An arginine on a β-strand, long and positively charged, stood out in a site otherwise rich in glycine and proline. The site belonged to a cupin type-2 domain-containing protein from Burkholderiales, and the binder was a nanobody of 112 residues. All structures and binding effects described here were predicted computationally, and none was measured at the bench.

The target sequence was: MNVTRSHEGQTVQVLGDRVTIKLPSDQSTHGLSIVTVHVPPGSGTPCVTHAQEEEVYFVLEGELLMHTPTERHHLQAGDMVHLPPLTPHGYRNPGEQPACFLAWTVGGPMDRFFVKMAESVHELPRDLDRMQAVMAEHGVECVS

The starting nanobody was: EVQLVESGGGLVQAGGSLRLSCVASGIELSHGYTAWYRQPPGNERDWVATIYNGRKNYADSVKGRFTVSRDNAKNTLYLQMNSLEPEDTATYYCWDFLEQIWGQGTLVTVSS

Predicted starting complex, target first:
């Protein structure tokens, strides 16, 4: 039994979001990773696909807008979204309060992707090429 | 439909000023990354200014002359351009990182 407390876990800054790794994929027999994502007002990600990873987001606090070029789904605390591989998705905090969601992933080490992003990408547009390289290396593609 | 619409371009004498606007529709502009780019005639798009997470950054060529700002209540990104030079002649575009979308552009022509 391995307990991770609320204040524990490697924390990295991925652009505007604070990502805390609660279960690293390399400490899971089946490659499960679990993170929390703190999303300040107006922050989020572009719409992307993941080649291998299956994800679930569960909203813990605040609001989360899930978006694609053709869809928008507003989530509140307690709501969940399931993201099979190759499912287009982005998220944004549309509110004026912080949002937080739990994400768990299987099929690939998304926790390592977040760490690599945090190490390589500090400021846009200066680091855009580095961001694209890290995304490509981890099978993450932008959808437009 | 998500759109970014630039306005405020035109012909101006060197040393003059213009204020460009970019109005977003179909989305609310974020506290995240939004930017101004420009494309001089016959050249590639160049980065001009970014507003990101409260920080403002500028290309060296415009630093001290241009100011980027955002009015979230009006869902509008602004570029104040002062002390314009002929080399600032370009089509100016706004860009939103989260939507990965460009506006159609507004032409700025600076005459000597």
């Amino acid at each position: 039994m391995n307990v991770t407390r609320s204040h524990e876990g490697q924390t990295v800054q991925v652009l505007g979001d604070r990502v805390t790794i609660k279960l690293p994929s390399d400490q899971s027999t089946h490659g499960l990773s679990i993170v929390t994502v703190h999303v300040p007002p107006g922050s989020g990600t572009p719409c992307v696909t993941h080649a291998q990873e299956e994800e679930v987001y569960f909203v813990l606090e605040g609001e989360l807008l899930m978006h694609t070029p053709t869809e928008r789904h507003h989530l509140q605390a307690g709501d969940m979204v399931h993201l099979p591989p190759l499912t287009p998705h982005g998220y944004r905090n549309p509110g004026e309060q912080p949002a937080c969601f739990l994400a768990w992933t299987v099929g690939g080490p998304m926790d390592r992707f977040f760490v690599k992003m945090a190490e390589s990408v500090h400021e846009l547009p200066r680091d855009l090429d580095r961001m694209q390289a890290v995304m490509a290396e981890h099978g993450v593609e932008c959808v437009s | 439909e998500v759109q970014l619409v630039e306005s405020g371009g035109g012909l101006v004498q060197a040393g003059g000023s213009l204020r460009l606007s970019c109005v977003a529709s179909g989305i609310e502009l974020s506290h995240g990354y939004t930017a101004w780019y420009r494309q001089p005639p016959g050249n590639e798009r160049d980065w001009v200014a970014t507003i990101y997470n409260g920080r403002k950054n500028y290309a060296d060529s415009v630093k001290g002359r241009f100011t980027v700002s955002r009015d979230n209540a009006k869902n509008t990104l602004y570029l104040q351009m002062n002390s314009l030079e002929p080399e600032d002649t370009a089509t100016y575009y706004c860009w939103d990182f989260l939507e990965q979308i460009w506006g159609q552009g507004t032409l700025v022509t600076v005459s000597s």

Residues were numbered sequentially along each chain, rather than by an antibody scheme. Each trial was compared with the parent, the best design up to that point.

The first trial made T34N in CDR1 of the starting design, which had no reliable placement on the target, so no contacts could be assigned to Thr34. Computed binding went up, and the variant became the parent. The nanobody now had a defined pose, although Asn34 made no consistent contact with the target. Its effect may have been indirect, perhaps through the shape of the loop.

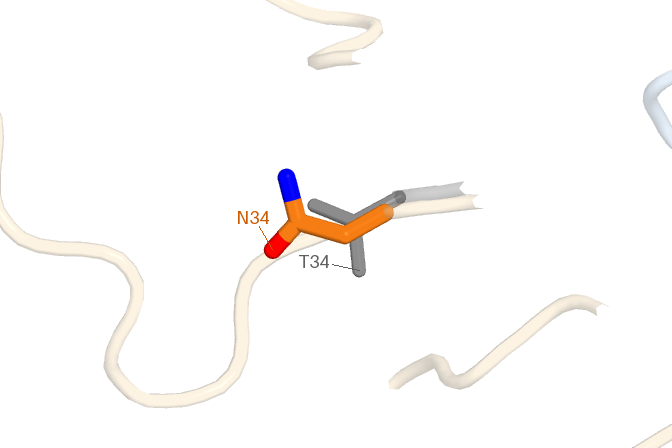
T34N, with no target residue near enough to draw; close-ups show the old side chain in gray, the new one in orange and target residues in blue. These views use one predicted model apiece and draw its polar contacts as dashes; the text counts only contacts that most of the models share.

G32H+L98P changed Gly32 in CDR1, which grazed target Gly42, and Leu98 in CDR3, which lay against target Gly44, Thr45 and Arg92. This variant was expected to be a weaker binder, and it could not be placed with confidence. Either the bulk of histidine or the backbone restriction of proline could have been responsible.

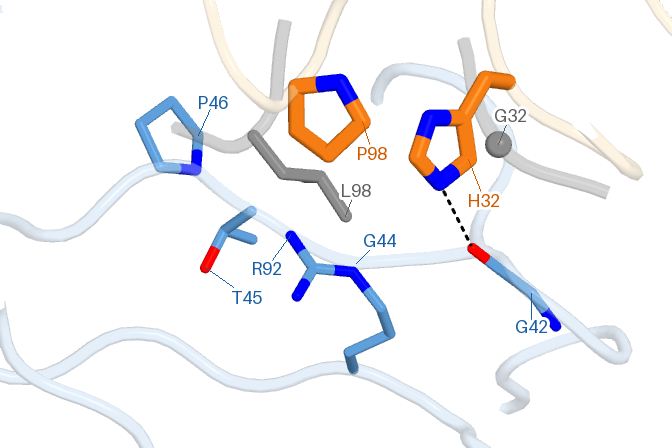
G32H+L98P beside target Gly42, Gly44, Thr45, Pro46 and Arg92.

In Y52G+W95M, the outgoing Tyr52 of CDR2 had rested on target Gly16 and hydrogen-bonded to Ser43, whereas Trp95 of CDR3 had no regular partner on the target. Computed binding fell sharply, and the pose became uncertain. Removing the tyrosine ring plausibly left a gap at the interface, though the tryptophan may also have supported the nanobody's own fold.

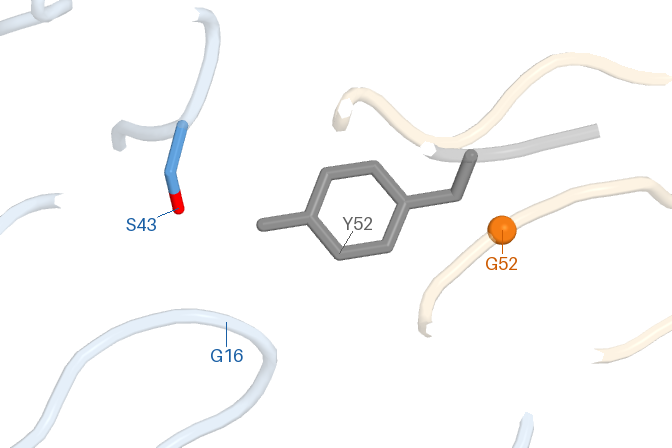
Y52G with target Gly16 and Ser43.

H31S+N57L replaced His31, which touched target Pro41 and Gly42 and hydrogen-bonded to Glu96, and Asn57 in CDR2, which hydrogen-bonded to target Glu123. A weaker binder was predicted, with no dependable pose. Leucine's side chain cannot form hydrogen bonds and serine has little reach, but their effects could not be separated.

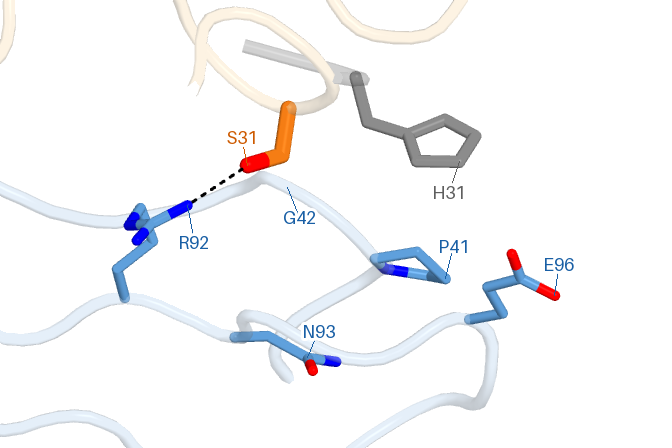
H31S near target Pro41, Gly42 and Glu96.

G32Y alone altered the glycine that brushed target Gly42. Computed binding went down, and the nanobody lost its defined placement. This single mutation suggested that position 32 either lacked room for a large side chain or needed glycine's backbone freedom.

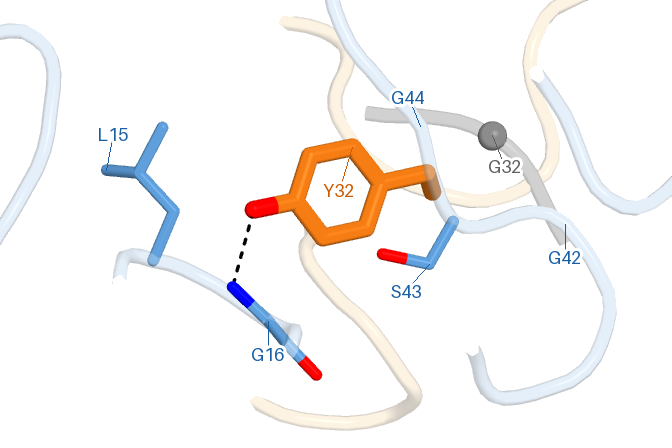
G32Y among target Leu15, Gly16, Gly42, Ser43 and Gly44.

G32Y+Y33Q combined that mutation with replacement of Tyr33, which leaned on target Leu124 and hydrogen-bonded to its backbone. The pair was expected to give a much weaker binder, again without a trustworthy pose. The drop exceeded that for G32Y alone, so glutamine probably substituted poorly for tyrosine in this background.

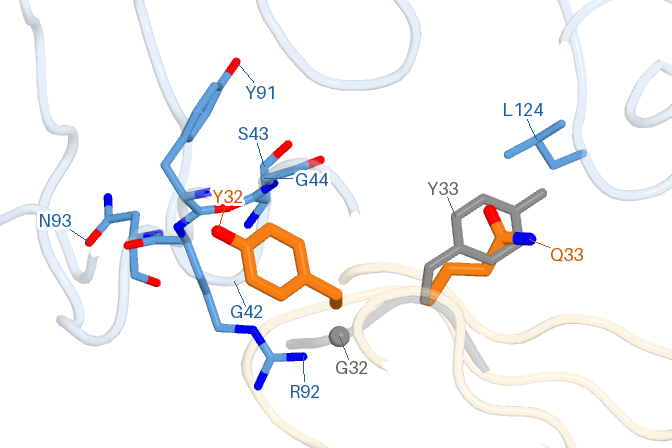
G32Y+Y33Q laid onto the parent's pose, with target residues including Gly42, Arg92 and Leu124.

K56T shortened a CDR2 side chain that had no lasting contact with the target. Computed binding was essentially unchanged, and the parent was retained. Thr56 likewise found no partner, and a new hydrogen bond from binder Ser30 to target Glu96 brought no evident benefit.

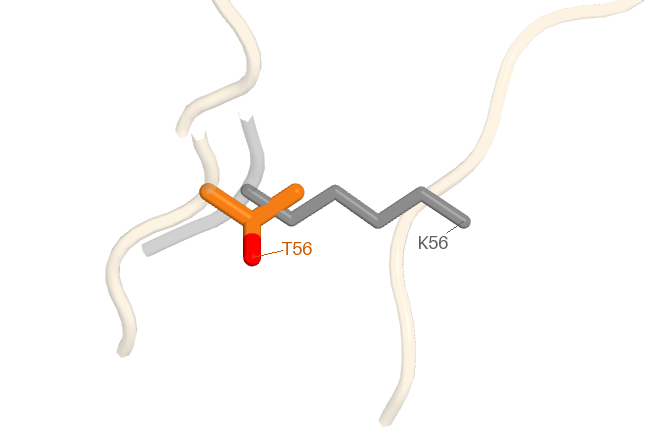
K56T, with no target residue close enough to be drawn.

H31F+D96A exchanged His31, the partner of target Pro41, Gly42 and Glu96, along with Asp96 in CDR3, which only just reached target Arg92. Computed binding declined, and no convincing pose remained. Loss of the histidine's hydrogen bond or of a negative charge near the arginine could each have contributed.

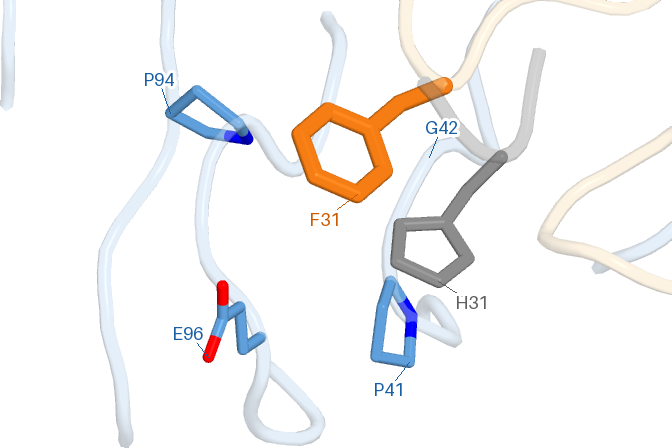
H31F beside target Pro41, Gly42, Pro94 and Glu96.

Y33W+Q100M concerned Tyr33, at target Leu124, and Gln100 in CDR3, which sat against target Pro46. The variant was expected to bind about as well as the parent and was not carried forward. Trp33 touched target Leu15 and Leu124 but lacked the backbone hydrogen bond, while Met100 stayed on Pro46. Extra nonpolar contact may have offset the lost bond.

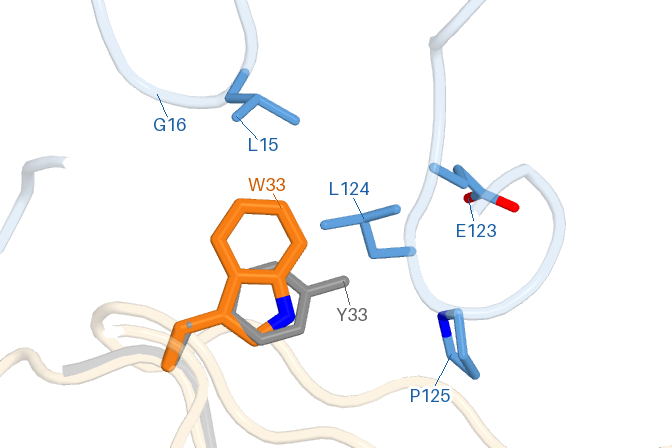
Y33W with target Leu15, Gly16, Glu123, Leu124 and Pro125.

G32R+Y52K put positive charges in place of Gly32, next to target Gly42, and Tyr52, at target Gly16 and Ser43. The prediction was for weaker binding, and the complex was poorly defined. These small, uncharged target residues offered no countercharge, and crowding at position 32 or loss of the ring at 52 would also fit the earlier trials.

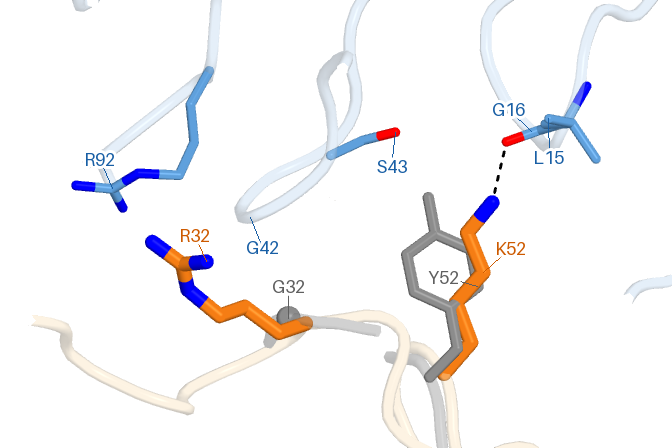
G32R+Y52K near target Leu15, Gly16, Gly42, Ser43 and Arg92.

Y33R+L98V replaced Tyr33, at target Leu124, and Leu98, at target Gly44, Thr45 and Arg92. Computed binding rose substantially, making this the new parent. Arg33 kept the contact with Leu124 and hydrogen-bonded to the backbone of target Leu15, while Val98 nestled against target Gly44, His67 and Arg92. Binder Ser30 also gained a hydrogen bond to target Glu96. Arginine can offer both a nonpolar stem and a hydrogen-bonding tip, and the shorter valine may have fitted the strands better, but neither mutation was tested alone.

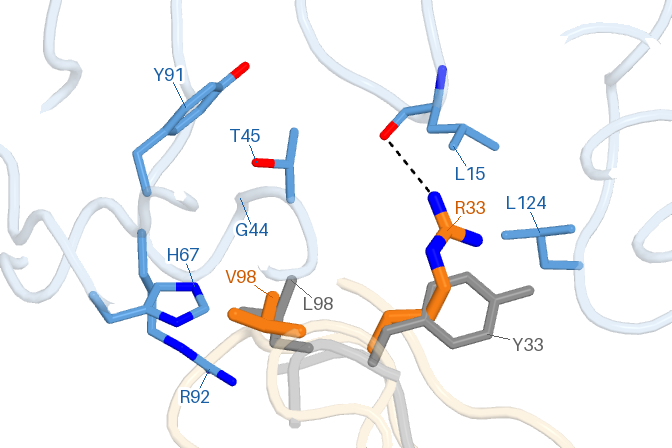
Y33R+L98V with target residues including Leu15, Gly44, His67, Arg92 and Leu124.

E99T changed the CDR3 glutamate that formed a salt bridge with target Arg72. The result was expected to be a far weaker binder. Thr99 made no stable contact, and three other binder–target links disappeared: Ser30 to Glu96, Asn57 to Glu123, and Asp96 to Arg92. A new backbone hydrogen bond from binder Ser30 to target Arg92 did not compensate. The glutamate therefore appeared to help hold the wider interface in register.

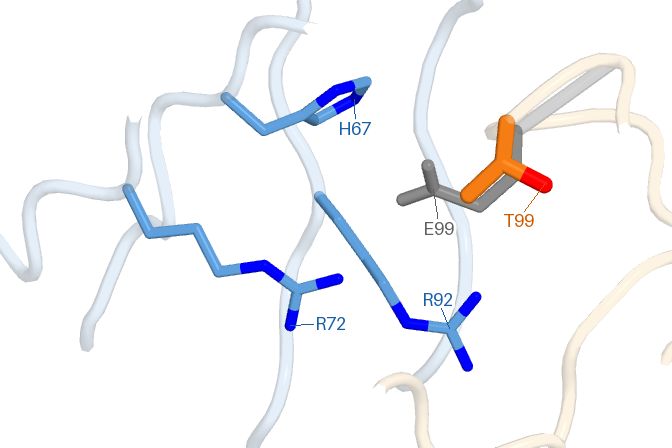
E99T beside target His67, Arg72 and Arg92.

N57Q+D96L altered Asn57, hydrogen-bonded to target Glu123, and Asp96, which in this parent formed a salt bridge with target Arg92. Computed binding went down. Gln57 preserved the hydrogen bond, but Leu96 did not engage the target. Binder Glu99 switched from Arg72 to Arg92, binder Ile27 also met Arg92, and Ser30 lost its bond to target Glu96. One reading was that a single acid could not serve both arginines, although a cost from Gln57 was not excluded.

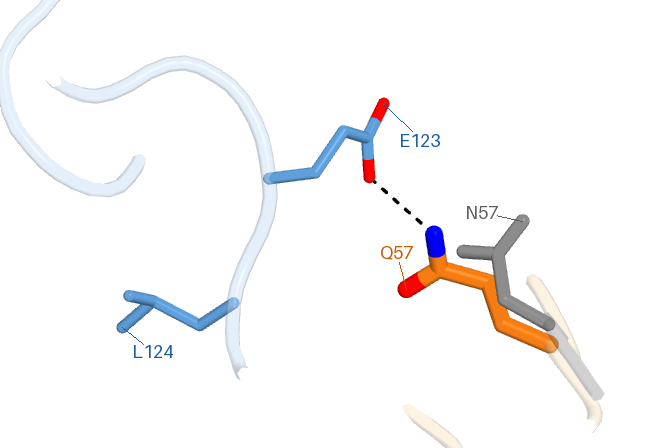
N57Q with target Glu123 and Leu124.

H31D+Y52F replaced His31, which touched target Pro41 and hydrogen-bonded to Glu96, and Tyr52, which covered target Gly16 and hydrogen-bonded to Ser43. This variant was expected to be a stronger binder and became the parent. Asp31 formed a backbone-to-backbone hydrogen bond with Pro41, Phe52 lay across target Leu15, Gly16 and Ser43, and binder Ser30 gave up its bond to Glu96. The gain could not be assigned to either mutation, but the tyrosine hydroxyl and the bonds to target Glu96 seemed dispensable.

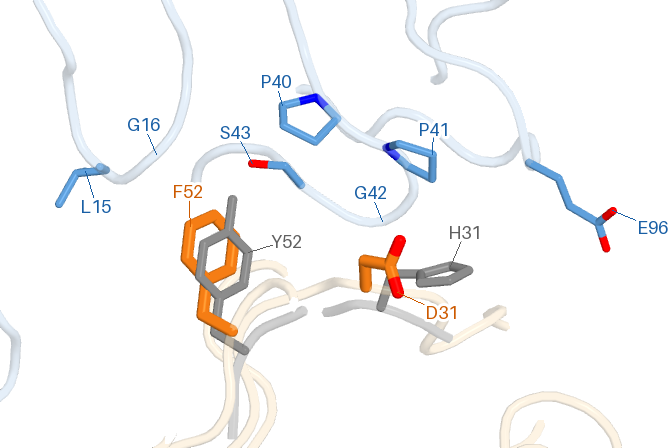
H31D+Y52F with target residues including Leu15, Gly16, Pro41, Ser43 and Glu96.

S30V+N57D changed Ser30, by then only skimming target Pro41, Gly42 and Gly95, and Asn57, in marginal contact with target Glu123. Computed binding went up, and both mutations were kept. Val30 settled on Pro41, and Asp57 formed a salt bridge with target Arg126, despite lying near the like-charged Glu123. Arg126 also gained contact with binder Trp47 and a backbone hydrogen bond from Tyr58, though it came close to the binder's positive Lys63. Nonpolar contact with the proline, engagement of Arg126, or both probably outweighed these repulsions.

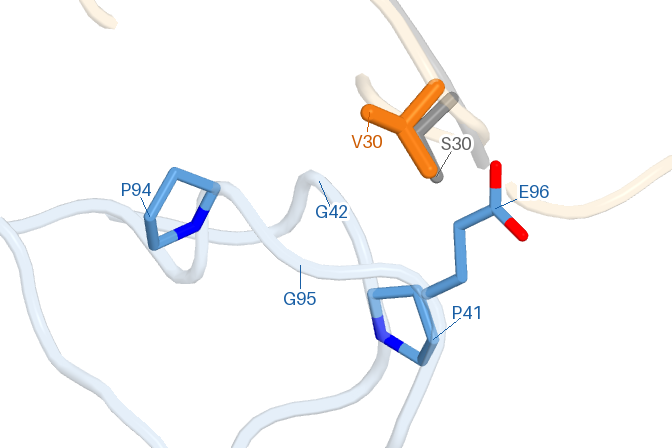
S30V near target Pro41, Gly42, Pro94, Gly95 and Glu96.

This last variant, S30V+H31D+Y33R+T34N+Y52F+N57D+L98V relative to the start, was the best overall. Its interface was confidently modelled, and it was expected to be a much stronger binder than the starting nanobody.

Its sequence was: EVQLVESGGGLVQAGGSLRLSCVASGIELVDGRNAWYRQPPGNERDWVATIFNGRKDYADSVKGRFTVSRDNAKNTLYLQMNSLEPEDTATYYCWDFVEQIWGQGTLVTVSS

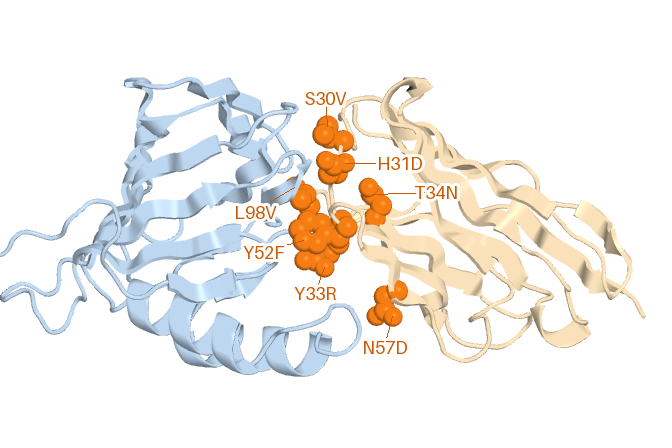
The final complex, with the target in pale blue, the binder in pale orange and side chains that differ from the start as orange spheres.

Taken together, the predictions favored a binder that met the target's arginines with acids: Glu99 for Arg72, the pairing with the most direct support, Asp96 for Arg92, and Asp57 for Arg126. Binder Arg55 supplied the reverse pairing with target Glu123. Alongside these charges, the preferred design had compact nonpolar side chains at position 30, on target Pro41, and at 98, on Gly44, His67 and Arg92. It placed an aromatic ring at 52 over target Gly16 and Ser43, and an arginine at 33 between Leu124 and the Leu15 backbone. Binder Phe97 covered Leu15, Pro46 and Leu124, although it was never varied, and asparagine was preferred to threonine at 34 for reasons the contacts did not reveal. The predictions argued against a bulky residue in place of binder Gly32 and against removing the charge of Glu99. With less certainty, because the mutations came in pairs, they also disfavored a nonpolar residue at 96, proline at 98 and loss of the ring at 52.